A tyrosine near the end of a strand marks this site on the thioesterase from Crenobacter cavernae, and the starting 78-residue minibinder meets it with both side chains and backbone. The structures and binding outcomes described here all come from computation, and none is an experimental measurement.

Target sequence: MRPTCAHEARPRFLESPGYTELAAEGVGIIMTDTAAQYRAEAFHGDALTFELALADFHKYGFDLLYQEVDDKRGVEVARLKTGIVCFDYTRRKIARLPEGFARRFEQEQGGQV

Starting binder sequence: GYFLEILESLREQMAESARKFIEAFKENGGEATVEREMIVIDPNGKVYPASEIEEILARERNVVVIMRQNFTFHPASQ

The tyrosine is target Y38. The binder's third strand pairs with the target backbone from T32 to Y38. Its first helix crosses a largely nonpolar surface, passes the target loop that carries R10, R12 and L14, and ends near target F87, Y89 and R92. Each step makes substitutions in the parent sequence, meaning the best design so far, and is compared with it.

Step 1. What follows from E16N and F25A, both in the binder's first helix?

Result: The predicted stability of the complex is about the same, and the parent sequence stays. Binder N16 still touches target L14 but lacks the glutamate's salt bridge to target R12. The small A25 loses the phenylalanine's contact with target R92, which binder F73 now reaches. The lost contacts may be minor, or other shifts may offset them.

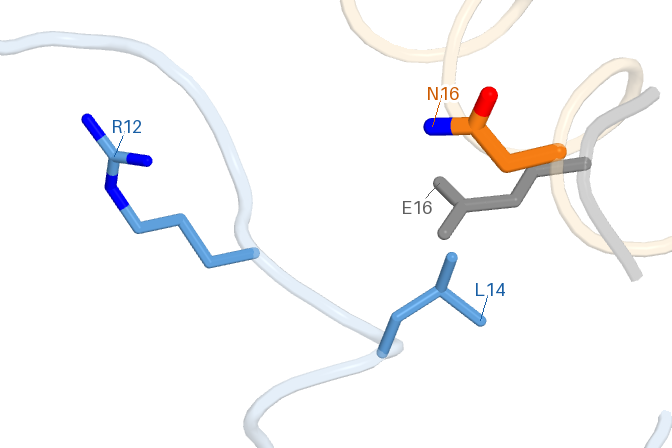
E16N is shown near target R12 and L14, with the old side chain gray, the new one orange and target residues blue. Throughout, dashed lines are the polar contacts of just the one model drawn; the text follows the consensus of the predictions, so the two can differ.

Step 2. How does the binder fare with S17E and F21L in the same helix?

Result: No appreciable change in stability is predicted, so neither is kept. Binder S17 only grazes the target, whereas E17 rests against target L14, and neighboring binder E16 loses its contacts with target R12 and L14. Binder L21 meets target I30, F87 and Y89 just as phenylalanine does, suggesting that this patch accepts an aliphatic side chain.

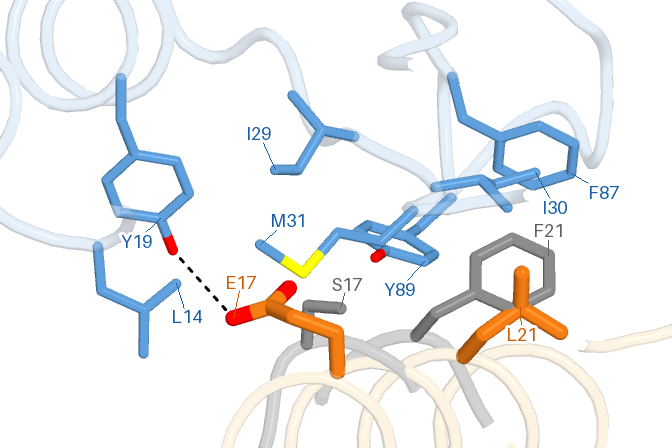
F21L and S17E are shown with target L14, I30, M31, F87 and Y89.

Step 3. What does the helix substitution E16L do alone?

Result: It is predicted to leave stability essentially unchanged and is set aside. Leucine keeps the contact with target L14 and gives up the salt bridge to target R12. As with asparagine in step 1, losing this ion pair seems to cost little, perhaps because water competes well for exposed charges.

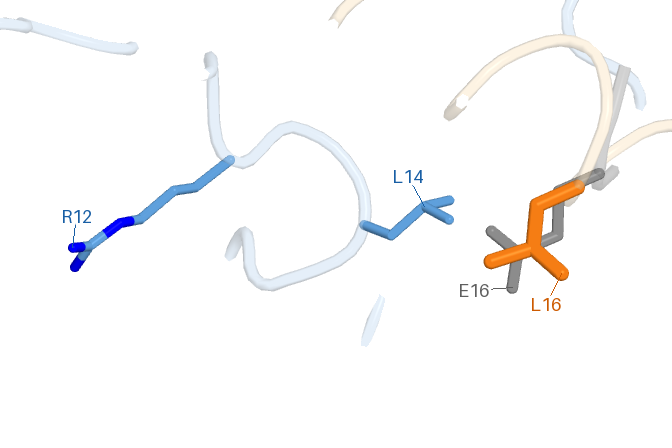
E16L is shown beside target R12 and L14.

Step 4. What is the effect of G30V, in the loop after the first helix?

Result: The complex is predicted to be about as stable as before, and glycine stays. Binder G30 brushes target R92, while valine finds no lasting partner. Polar contacts appear along the helix, but binder Q69 loses its backbone pairing with target T32, so distant gains and losses may cancel.

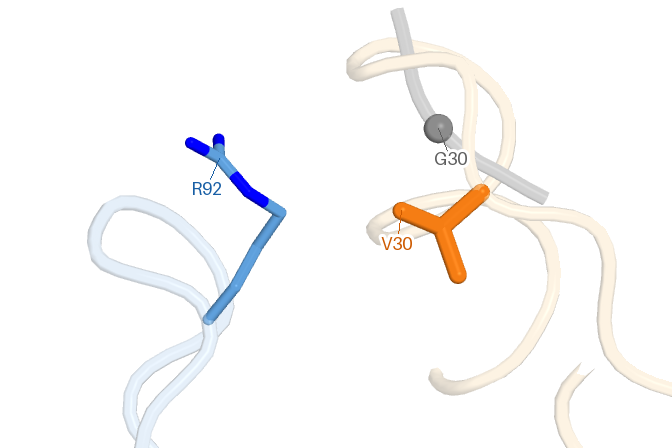
G30V is shown near target R92.

Step 5. What happens when K20P places a proline in the first helix?

Result: K20P is predicted to stabilize the complex and enters the parent sequence. The lysine only skims target Y19, whereas proline lies against the ring of target Y89. Binder S17 also gains a contact with target I30 and a hydrogen bond to the backbone of target M31. Proline often disrupts helices, but here its nonpolar ring, and perhaps a local bend, may improve the fit.

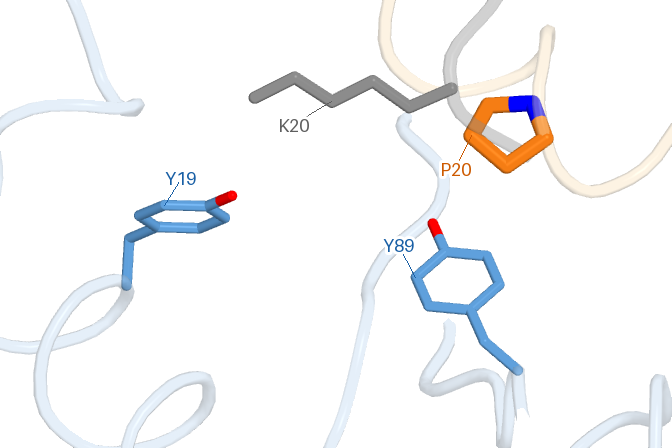
K20P is shown with target Y19 and Y89.

Step 6. How does L57E, in the second helix, compare?

Result: This substitution is predicted to destabilize the complex and is dropped. Both side chains touch target Y38, but glutamate brings a charge to an aromatic ring that leucine covers with hydrocarbon, probably a poorer match. Binder F3 also loses contact with target A78.

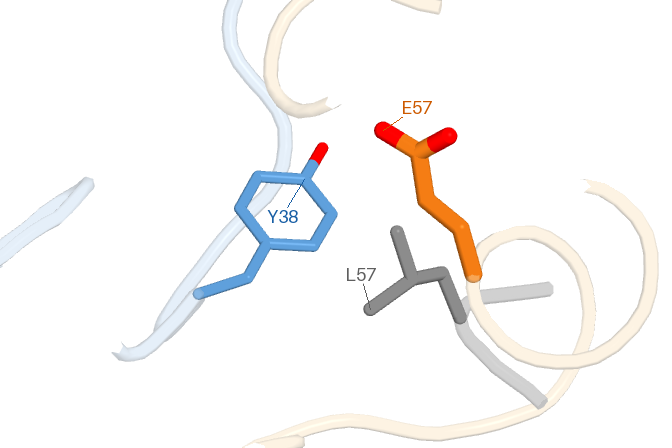
L57E is shown against target Y38.

Step 7. What comes of Q13E, midway along the first helix?

Result: The glutamate is predicted to stabilize the complex, and it is carried forward. Binder Q13 touches target R12 and M31 and hydrogen-bonds to the backbone of target P11 and F13. Binder E13 trades the P11 bond for one to the backbone of target L14 and adds a salt bridge to target R10. A carboxylate plausibly suits this loop because it can accept backbone hydrogen bonds while pairing with an arginine.

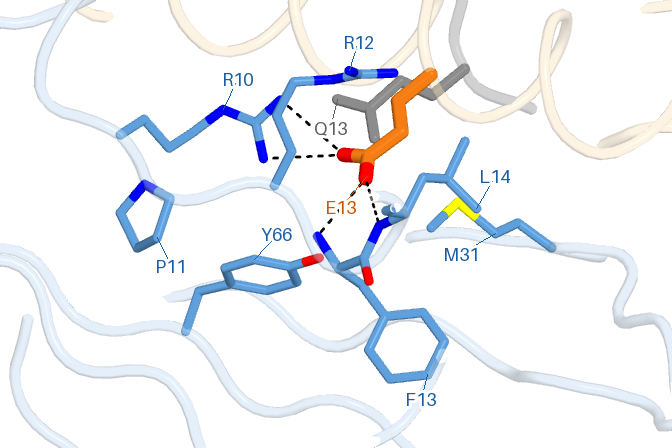
Q13E is shown with target R10, P11, R12, F13, L14 and M31.

Step 8. What if L57E is combined with R68E in the third strand?

Result: Together they are predicted to destabilize the complex, and both are discarded. Binder E57 again replaces leucine against target Y38. Binder R68 lies against target D33, but glutamate hardly reaches T32 or D33, possibly through charge repulsion. Since L57E is unfavorable alone in step 6, the share due to R68E is unclear.

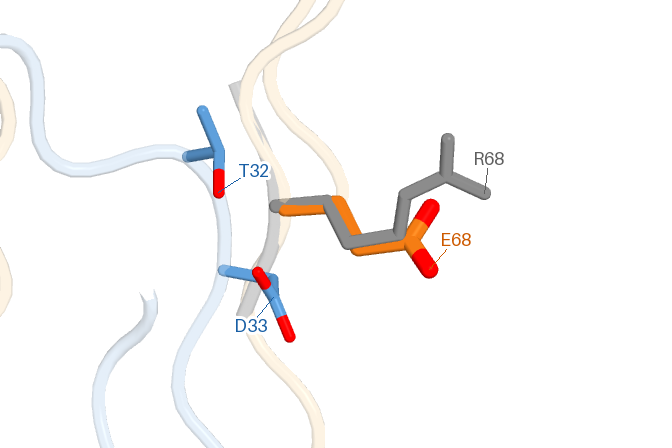
R68E is shown near target T32 and D33.

Step 9. How does the complex respond to Q69K in the third strand?

Result: Q69K is predicted to destabilize the complex severely, so glutamine remains. Binder Q69 pairs backbone to backbone with target T32 and also hydrogen-bonds to the backbone of target M31. With lysine, the binder cannot be placed reliably, leaving no new contacts to interpret. One possible reason is that a longer, charged side chain cannot replace a neutral amide so close to the target backbone.

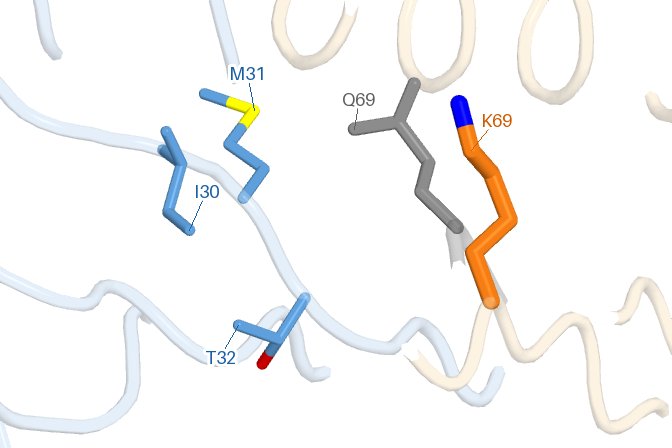
Q69K is shown with target I30, M31 and T32.

Step 10. What do I6L and S9D do, early in the first helix?

Result: The pair is predicted to stabilize the complex, and both join the parent sequence. Binder L6 touches target L80 as isoleucine does, while D9 turns the serine's hydrogen bond with target R10 into a salt bridge. Binder L10 also shifts from target T34 to L80. Charge pairing and better nonpolar fit are both plausible causes, and this step cannot separate them.

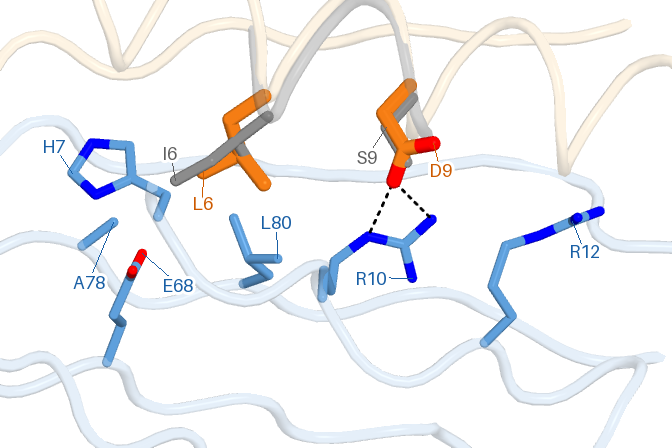
I6L and S9D are shown with target R10, R12, E68 and L80.

Step 11. What about E5R in the first helix together with V63T in the third strand?

Result: These substitutions are predicted to stabilize the complex and are retained. Binder E5 has no lasting target contact, and R5 only brushes target A6 and H7. Binder T63 keeps the valine's backbone pairing with target Y38, while adjacent binder N62 gains a backbone hydrogen bond to target Q37. Such small changes do not clearly explain the gain or assign it to either substitution.

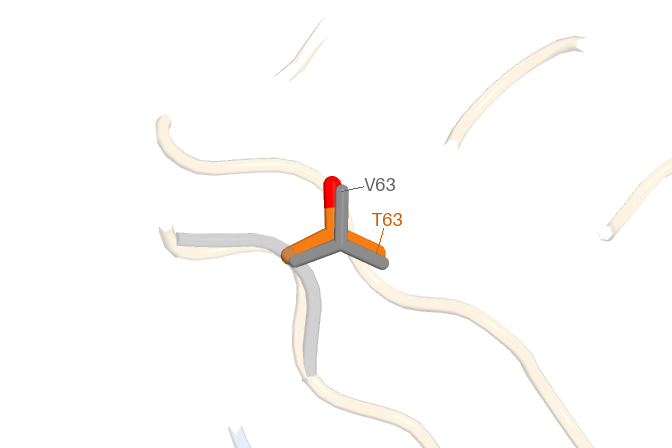
V63T is shown with no target residue close enough to be drawn.

Step 12. What is the outcome of R61K, in a loop, and V65I, in the strand that follows?

Result: Predicted stability stays about level, and the parent sequence is unchanged. Binder K61 sits against target Y38 and A40, which arginine only grazes. Binder I65 preserves the valine's backbone pairing with target A36, as might be expected when one β-branched residue replaces another.

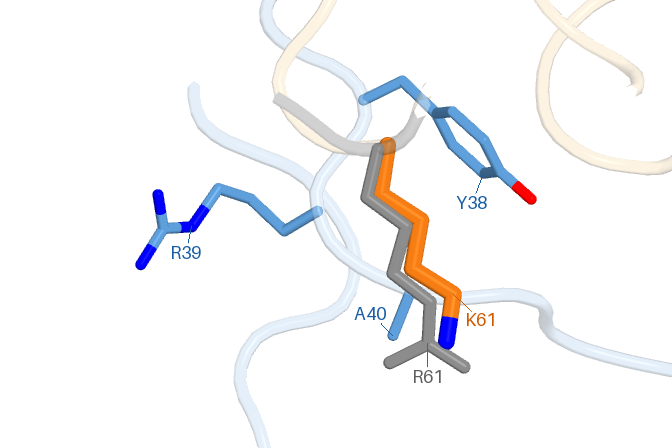
R61K is shown with target Y38, R39 and A40.

Step 13. How does F21I in the first helix perform?

Result: Isoleucine is predicted to stabilize the complex and is adopted. It touches the same target residues as phenylalanine, I30, F87 and Y89, while binder F25 and F73 both gain contact with target F87. The smaller side chain may let these neighbors close in. Leucine brings no predicted gain in step 2, but there it accompanies S17E in an earlier parent sequence, so size alone is not established as the cause.

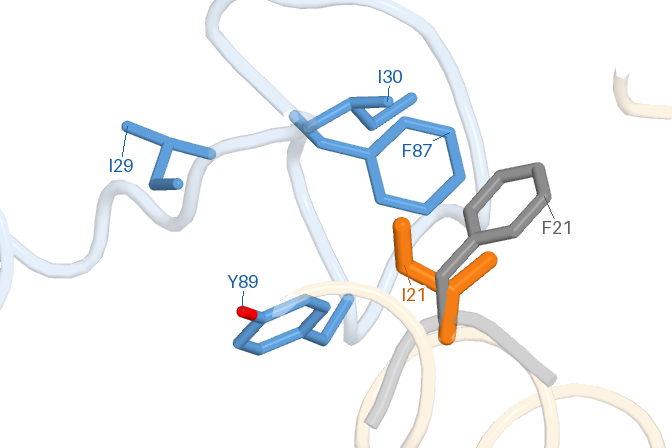
F21I is shown with target I29, I30, F87 and Y89.

Step 14. What does R68W do in the third strand?

Result: The substitution is predicted to be roughly neutral for stability and is not kept. Tryptophan lies against target D33 as arginine does, and binder M14 gains a contact with target T34. A positive charge therefore seems dispensable here.

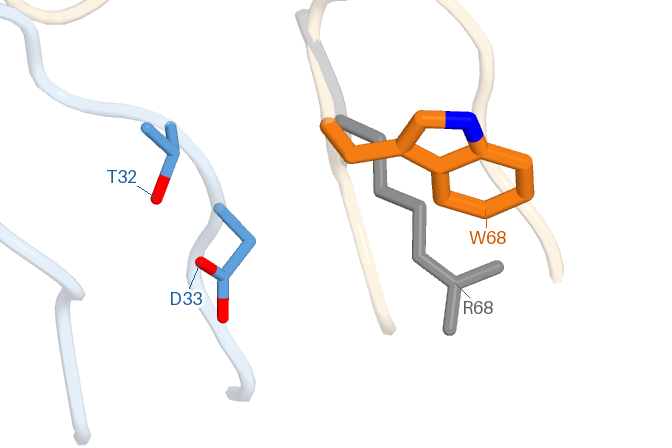
R68W is shown beside target T32 and D33.

Step 15. What happens when S17E is made alone in the current first helix?

Result: It is predicted to destabilize the complex greatly, and serine stays. Binder S17 touches target L14 and M31 and hydrogen-bonds to the M31 backbone. Glutamate loses that bond and the L14 contact and forms a salt bridge with target R10, while binder D9 loses its bridges to target R10 and R12. The new acid may compete with the existing ones. That would fit the neutral outcome of step 2, where the parent sequence lacks D9, E13 and the serine's hydrogen bond, although F21L complicates the comparison.

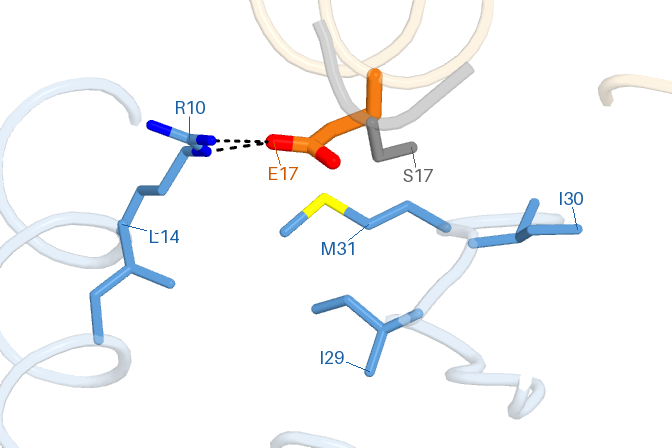
S17E is shown with target R10, L14, I29, I30 and M31.

Step 16. What follows from F3M in the first helix and M67N in the third strand?

Result: The combination is predicted to destabilize the complex sharply and is rejected. Binder F3 spans target A36, Q37, Y38 and A78, whereas methionine reaches only Y38. Binder N67 keeps the backbone pairing with target T34 but loses the methionine's additional contact with it. Binder D9 and E12 also lose their salt bridges to target R12. Reduced nonpolar coverage is a likely cause, though neither substitution is tested alone.

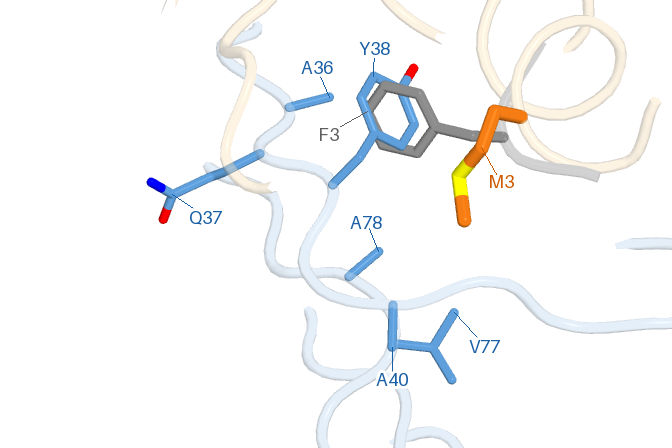
F3M is shown with target A36, Q37, Y38 and A78.

The best design overall is the one from step 13, carrying E5R, I6L, S9D, Q13E, K20P, F21I and V63T. It is predicted to form a far more stable complex than the starting binder, and its interface is modelled with confidence.

Final binder sequence: GYFLRLLEDLREEMAESARPIIEAFKENGGEATVEREMIVIDPNGKVYPASEIEEILARERNTVVIMRQNFTFHPASQ

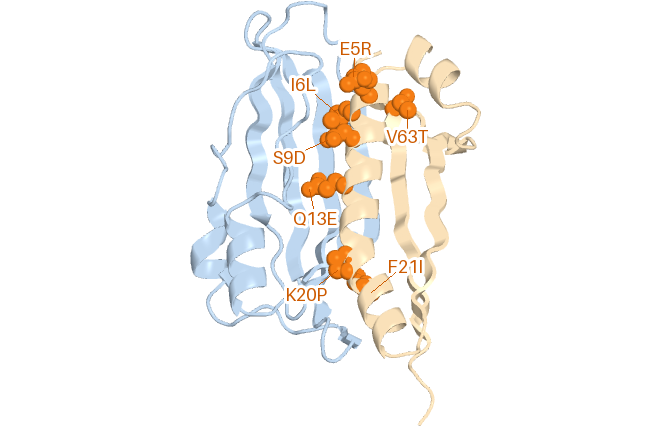
The final complex is shown with the target pale blue, the binder pale orange and the side chains that differ from the start as orange spheres.

The predictions favor a binder whose strand pairs with target T32, T34, A36 and Y38 through the backbone of binder positions 69, 67, 65 and 63, with glutamine at 69 also bonding to the target M31 backbone. Around this strand they favor nonpolar cover: binder L57 against target Y38, leucines at binder 6 and 10 over target L80, and compact P20 and I21 against the target patch of I30, F87 and Y89. Binder F3 and M67 appear worth keeping, although they are tested only together.

At the target's R10 and R12 loop, the predictions favor glutamate at binder 13 and, less certainly, aspartate at 9, with a small hydrogen-bonding serine at 17. Binder positions 16 and 68 tolerate some very different side chains. The changes predicted to weaken binding, and so to be avoided, are glutamate at 57, lysine at 69, the joint replacement of F3 and M67, and glutamate at 17 once acids at 9 and 13 already engage the loop.